The target is a tyrosine-type recombinase/integrase from Actinomycetota, possibly one domain of the full protein. The site lies mainly on helices and loops near its C-terminus, together with part of a strand.

Target sequence: MTAARRPVRRLRPVREEVPRLREAIDAFLAQPDLAPSSRRSYAQTLGRLRDAVGADRPLKQLGARELERAAREAWGALAPATWNRHVATLRSFSSFCSRRGWLDGAMADGLQRRRAPADRTKAIPDDLLERLWRRDDVAVREKALWRLLYETAARAQEVLSLDVSDVDLDNRRARVRSKGGDTDWLHLQTGSARLLPRLVAGRSRGPVFLAARRPAPARTPATADLCPYTGRARLSYRRAEEIFSAVSGGWTLHQLRHSALTHLAEADVSLPLLMAKSRHTSLRSLQRYARPGPEAVAKLTAEHDRERRRR

Starting 63-residue minibinder: DDDDEDFENYDDSKEALEKRLKKLMKKVKKAGDKDLEKGLKHIQIESNEDFKLLKKWFPQYFN

The two are predicted to dock like this:
Amino acid sequence: MTAARRPVRRLRPVREEVPRLREAIDAFLAQPDLAPSSRRSYAQTLGRLRDAVGADRPLKQLGARELERAAREAWGALAPATWNRHVATLRSFSSFCSRRGWLDGAMADGLQRRRAPADRTKAIPDDLLERLWRRDDVAVREKALWRLLYETAARAQEVLSLDVSDVDLDNRRARVRSKGGDTDWLHLQTGSARLLPRLVAGRSRGPVFLAARRPAPARTPATADLCPYTGRARLSYRRAEEIFSAVSGGWTLHQLRHSALTHLAEADVSLPLLMAKSRHTSLRSLQRYARPGPEAVAKLTAEHDRERRRR
Amino acid sequence: DDDDEDFENYDDSKEALEKRLKKLMKKVKKAGDKDLEKGLKHIQIESNEDFKLLKKWFPQYFN
Repeated sequence: MTAARRPVRRLRPVREEVPRLREAIDAFLAQPDLAPSSRRSYAQTLGRLRDAVGADRPLKQLGARELERAAREAWGALAPATWNRHVATLRSFSSFCSRRGWLDGAMADGLQRRRAPADRTKAIPDDLLERLWRRDDVAVREKALWRLLYETAARAQEVLSLDVSDVDLDNRRARVRSKGGDTDWLHLQTGSARLLPRLVAGRSRGPVFLAARRPAPARTPATADLCPYTGRARLSYRRAEEIFSAVSGGWTLHQLRHSALTHLAEADVSLPLLMAKSRHTSLRSLQRYARPGPEAVAKLTAEHDRERRRR
Repeated sequence: DDDDEDFENYDDSKEALEKRLKKLMKKVKKAGDKDLEKGLKHIQIESNEDFKLLKKWFPQYFN
């Protein structure tokens, strides 16, 4: 017997064994009834899943929680219609595998379709904000970004544009530039003042918020958008939004700003101060903050302030 | 009331809107209203409807 090391030795077929993810995807895409456009779309979705989970992963080891996490990481921040399209593909794949006995048919039950947000101007529920602040499975970068946005009511682009040299930790403030070229200051509260030093980690230059990886050579941005210590690029708005939506279950970074302004208005903060803090350019956007209810606002302010100062 | 301003009759040109905003800003600075001064700095007036809102919210700076 001399052919033991050949790359394509004919192995005895084991058709009843549960395949690896790669083989299951290939079988699914090889179905004769798939329209060409469907095959291409399915291949794109399942290629992302394969890359996230591992092509050689035994299919029987792929649990529902892992599938849900991989899908949320890949598509969780996208529009509900786009999310729903990818979920439909994953459910179709799961059903195909289940009919072959390769997966439990309940594998995709954690992948639910999303409705479009009914009103993007809704404030984020207080209990969700508290859960976001307390999560220990979220990186310091995300926690610092979300806290800073909430505490300052700044626009996400303004915060993402911060350089380390703009952050004045001693005076608890960060410099931002307005559209007209003027300088404004964001004032840090306890949460962001605690988190920003951990994120910056002794750096003195470059963007505060960095992408997880160095950019490909063909996509290298301008020097001003690169960290001189790591070669990583400034975190994009699209990626930051993608992550927040996935973790929060569909909320947007703009809704953090809206929630901050809503809570300040409910705390009877004057409209001039809200305008100065939010730096709105449109007066119509401010109308919703003009008429807080004083009794409910006073209650929320006392409870909210105590919890913030606890740590 | 004959003394009420009718903003619908005012010139809507960009120049006229900016001139009226400048005049408002001068009054706000004179009054020492630092928060409103800072808030108005970023406002882009798009029409006289915006001055209706400003008069509603800050009537002390209008006739």

All structures and binding outcomes here are computed, and none has been measured. Every swap is in the binder, and each mutant is compared with the working design, the best so far.

## Mutant 1

With p.Ile45Glu, p.Leu53Gln and p.Phe58Leu, predicted binding is greatly reduced. Binder Leu53 originally lies against target Leu283, Arg284 and Gln287, Phe58 covers target Leu271, Pro272 and Met275, and Ile45 grazes Leu283. The mutant cannot be placed reliably, so its contacts are unknown. Polar or smaller side chains may cover this largely hydrophobic surface poorly.

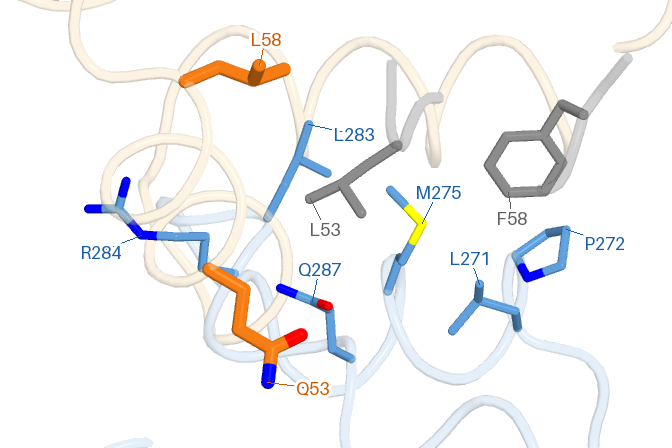
The swaps p.Phe58Leu and p.Leu53Gln, overlaid on the earlier pose near target Leu271, Met275 and Leu283, with old side chains gray, new ones orange and target residues blue. Dashes in these pictures mark polar contacts in a single prediction; the text goes by what most predictions agree on, which may be fewer bonds.

## Mutant 2

Combining p.Ile43Val, p.Asp50Val and p.Leu53Ile scores far below the working design. All three original residues touch target Leu283, and binder Ile43 also reaches target Met275 and Thr281. No dependable pose emerges. The replacements are all hydrophobic, so shape may matter: valine shortens position 43, and β-branched residues at 50 and 53 suit helix 4 poorly.

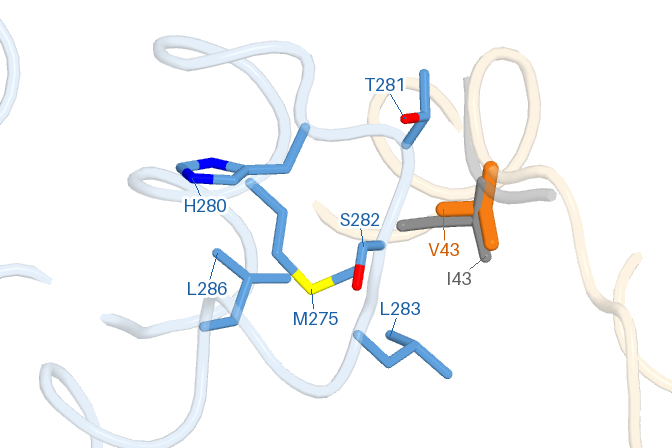
The p.Ile43Val swap, overlaid on the earlier pose beside target Met275, Thr281 and Leu283.

## Mutant 3

The mutant carrying p.Asp35Arg, p.Gly39Ser and p.Trp57Phe is expected to be a much weaker binder. In helix 3, Asp35 meets target Pro272 and Leu273, while Gly39 skims target Met275 and Ala276. Binder Trp57 spans target Leu271, Leu283, Leu286 and Gln287. The new pose is uncertain, but a smaller ring could leave those leucines exposed, and serine could crowd the glycine's space.

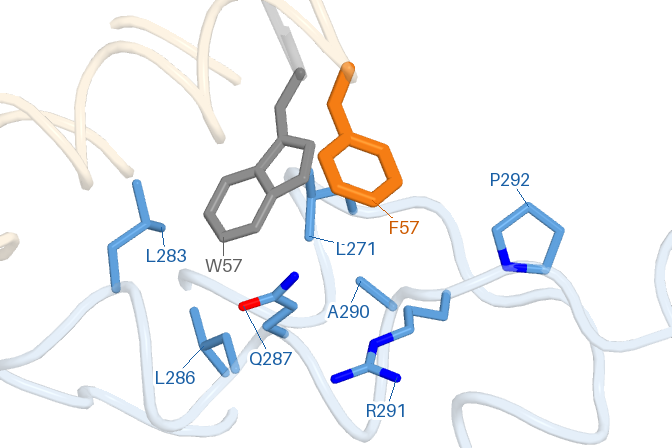
The p.Trp57Phe swap among target Leu271, Leu283, Leu286 and Gln287.

## Mutant 4

With p.Asp2Glu, p.Asn9Glu and p.His42Phe, the binder is predicted to bind better and becomes the working design. Positions 2 and 9, in helix 1, make no lasting target contact before or after. Binder His42 hydrogen-bonds to target Asp184 and touches Arg279, whereas Phe42 rests against both without that bond. The salt bridge to Asp184 passes from binder Lys41 to Lys38. A phenyl ring may suit the arginine's flat surface, though no swap is tested alone.

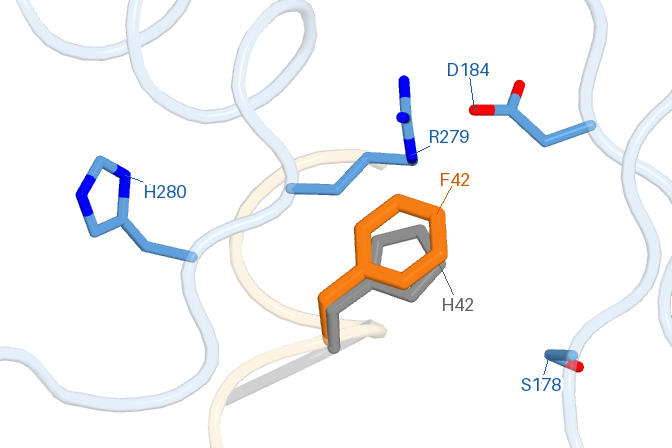
The p.His42Phe swap beside target Asp184 and Arg279.

## Mutant 5

Together, p.Asp35Tyr, p.Ile43His and p.Trp57Tyr make the design far less likely to bind, by the model. Its placement is unresolved. Polar groups replace the nonpolar contacts of binder Ile43 and Trp57 around target Leu283, and tyrosine may be too bulky beside target Pro272. Any of these could contribute.

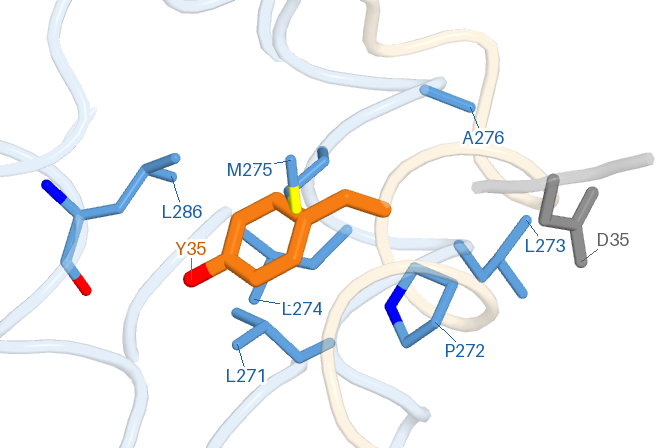
The p.Asp35Tyr swap, overlaid on the earlier pose near target Pro272 and Leu273.

## Mutant 6

The pair p.Leu54Tyr and p.Phe58Leu is predicted to bind much worse. Binder Leu54 normally sits against target Leu283, where tyrosine may not fit. As in mutant 1, the Phe58 ring is removed from target Leu271, Pro272 and Met275 and no reliable pose results, which hints that the ring matters.

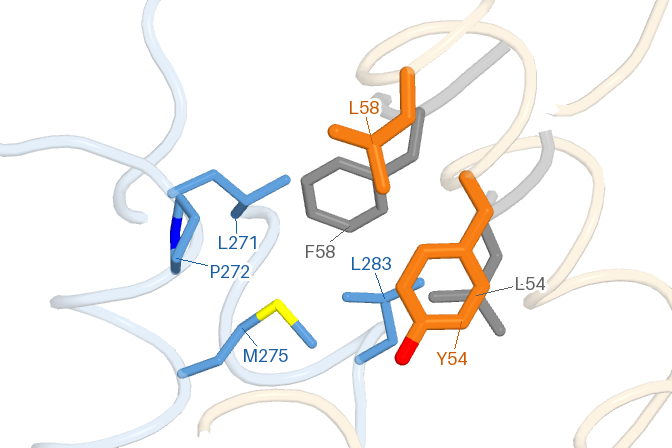
The swaps p.Phe58Leu and p.Leu54Tyr near target Leu271, Pro272, Met275 and Leu283.

## Mutant 7

Predicted binding falls sharply with p.Asp35Glu and p.Asp50Val. Glutamate keeps the charge beside target Pro272 and Leu273 but lengthens the side chain. Valine, as in mutant 2, removes a charge beside target Leu283 and may strain helix 4. Without a trustworthy pose, neither explanation can be checked.

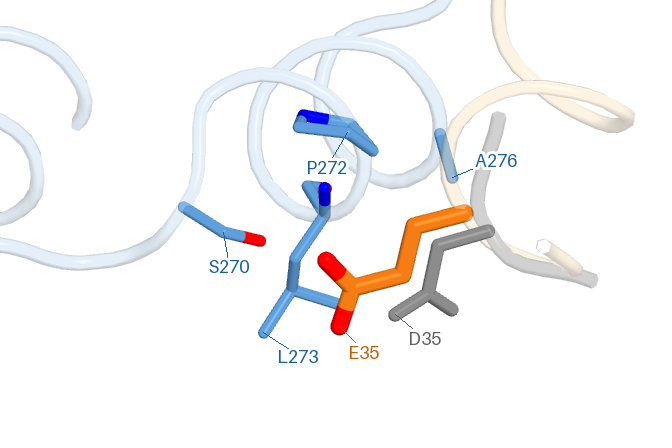
The p.Asp35Glu swap, overlaid on the earlier pose by target Pro272, Leu273 and Ala276.

## Mutant 8

A mutant with p.Leu36Met and p.Leu54Lys scores far below the working design. Binder Leu36 contacts target Pro272 and Met275, and Leu54 contacts target Leu283. The mutant has no well-defined placement. Methionine stays nonpolar but is more flexible, while lysine would bring a charge against a leucine, plausibly the greater cost.

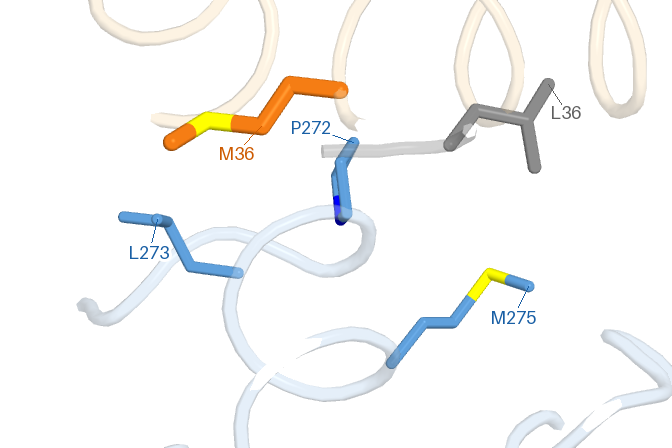
The p.Leu36Met swap beside target Pro272, Leu273 and Met275.

## Mutant 9

Introducing p.Leu36Met, p.Gly39Val and p.Phe42Tyr gives what is expected to be a far weaker binder. All three lie on helix 3, and the resulting pose is unreliable. Valine, like the serine of mutant 3, may crowd target Met275 and Ala276. The altered leucine contact, or the added hydroxyl near target Asp184 and Arg279, could also contribute.

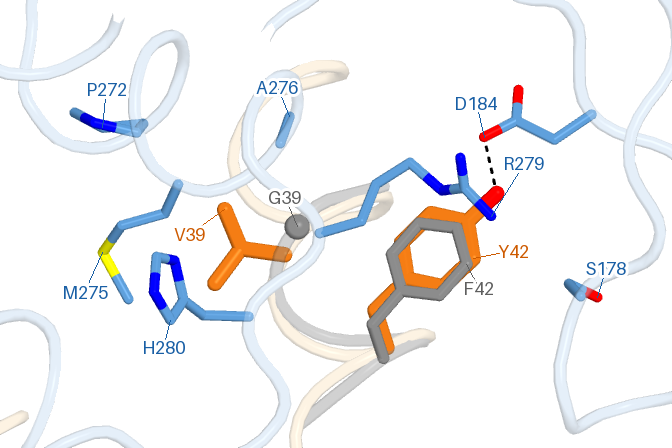
The swaps p.Phe42Tyr and p.Gly39Val near target Asp184, Met275, Ala276 and Arg279.

## Mutant 10

With p.Asp35Ala and p.Glu49Arg, predicted binding is severely reduced. Alanine trims the side chain facing target Pro272 and Leu273. Binder Glu49 only brushes target Arg284, although an arginine there could repel it. The model finds no convincing pose to distinguish these effects.

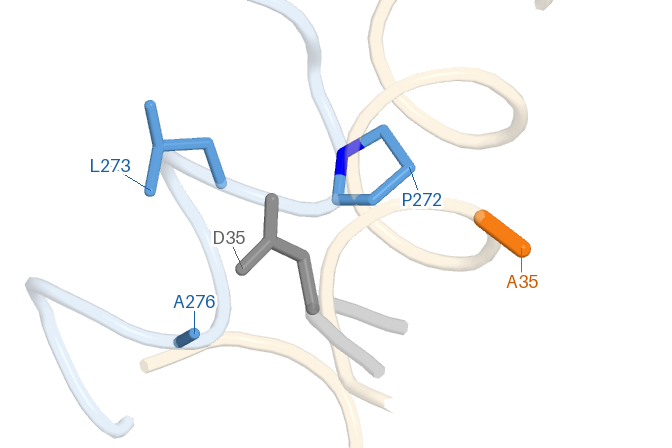
The p.Asp35Ala swap, overlaid on the earlier pose near target Pro272, Leu273 and Ala276.

## Mutant 11

The swaps p.Asp11Glu and p.Lys41Ser score above the working design, and both are carried forward. Neither position holds a persistent target contact before or after, binder Lys41 having lost its salt bridge in mutant 4. The pose shifts, but the contacts do not explain the gain.

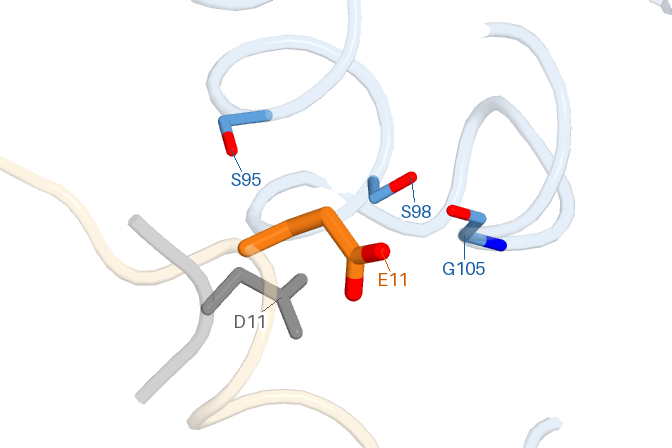
The p.Asp11Glu swap, with the old binder overlaid on the new pose and target Ser95, Ser98 and Gly105 drawn.

## Mutant 12

Predicted binding is essentially unchanged by p.Tyr10Phe, p.Asp33Asn and p.Lys52Glu, so they are not kept. Binder positions 10 and 52 have no stable target contact in either form, and loop residue 33 still just grazes target Pro272. The pose moves and binder Glu49 gains a salt bridge to target Arg284, with no evident net benefit.

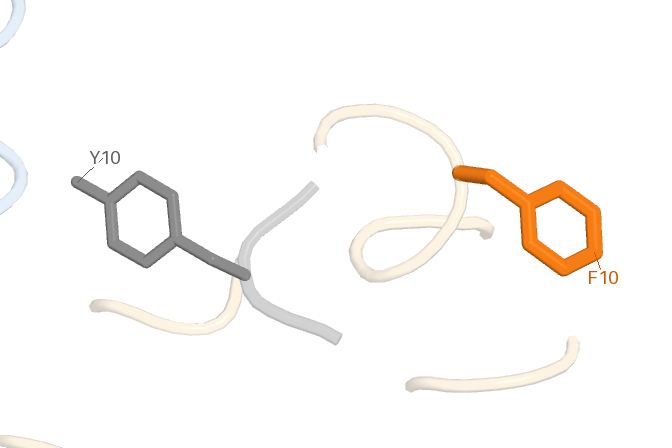
The p.Tyr10Phe swap, with the old binder overlaid on the new pose and no target residue close enough to draw.

## Mutant 13

The pair p.Asp33Asn and p.Glu49Lys scores about level with the working design, which stays in place. The two positions keep their faint contacts with target Pro272 and Arg284, respectively. Because a positive charge is tolerated at 49, repulsion looks a less likely cause in mutant 10 than the loss of binder Asp35.

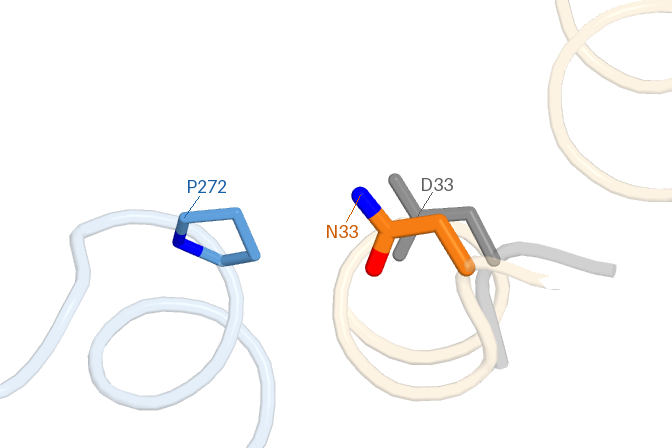
The p.Asp33Asn swap next to target Pro272.

## Mutant 14

With p.Glu11Met and p.Asp35Gly, the design is much less likely to bind, by the model, and has no credible pose. Binder Glu11 makes no consistent target contact, so suspicion falls on Asp35, which meets target Pro272 and Leu273. Larger, smaller and like-charged replacements all accompany steep predicted losses, suggesting a specific need for aspartate, although none is tested alone.

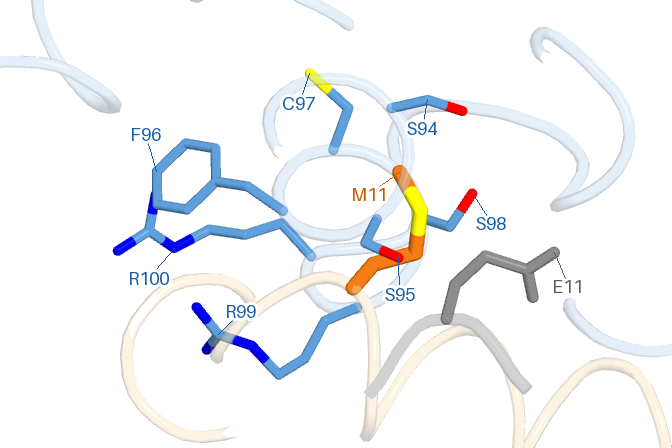
The p.Glu11Met swap, overlaid on the earlier pose near target Ser95, Ser98 and Arg99.

## Final design and target preferences

Mutant 11 is the best overall, carrying p.Asp2Glu, p.Asn9Glu, p.Asp11Glu, p.Lys41Ser and p.His42Phe. It is predicted to bind better than the starting design, with a confidently modelled interface.

Final sequence: DEDDEDFEEYEDSKEALEKRLKKLMKKVKKAGDKDLEKGLSFIQIESNEDFKLLKKWFPQYFN

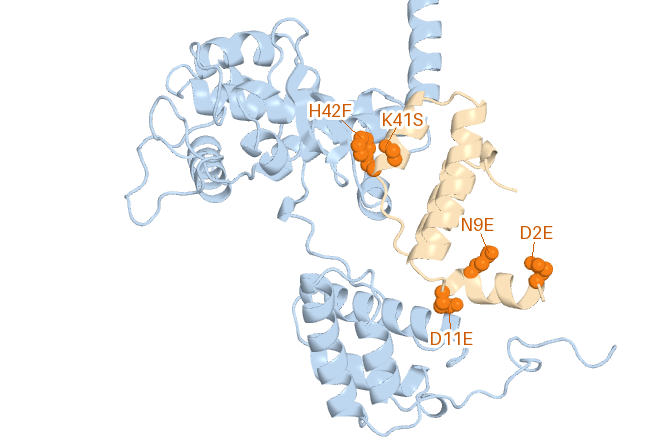
The final complex, with the target pale blue, the binder pale orange and side chains that differ from the start as orange spheres.

The predictions favor a closely fitted hydrophobic core. Binder Leu36, Ile43, Leu53, Leu54, Trp57 and Phe58 cover the surface formed by target Leu271, Pro272, Met275, Leu283 and Leu286. They also favor keeping Asp35, Asp50 and a small Gly39, with Phe42 against target Arg279.

Polar contacts border this core. Binder Lys38 forms a salt bridge with target Asp184, the Gln44 backbone hydrogen-bonds to that of target Thr281, and binder Glu46 and Ser47 engage target Arg284. Peripheral binder positions 10, 33, 49 and 52 tolerate some change.

Because the swaps come in groups, individual requirements remain inferences. On that basis, the predictions disfavor shrinking the aromatics at 57 and 58, putting polar groups in the core, enlarging Gly39, or replacing Asp35 or Asp50.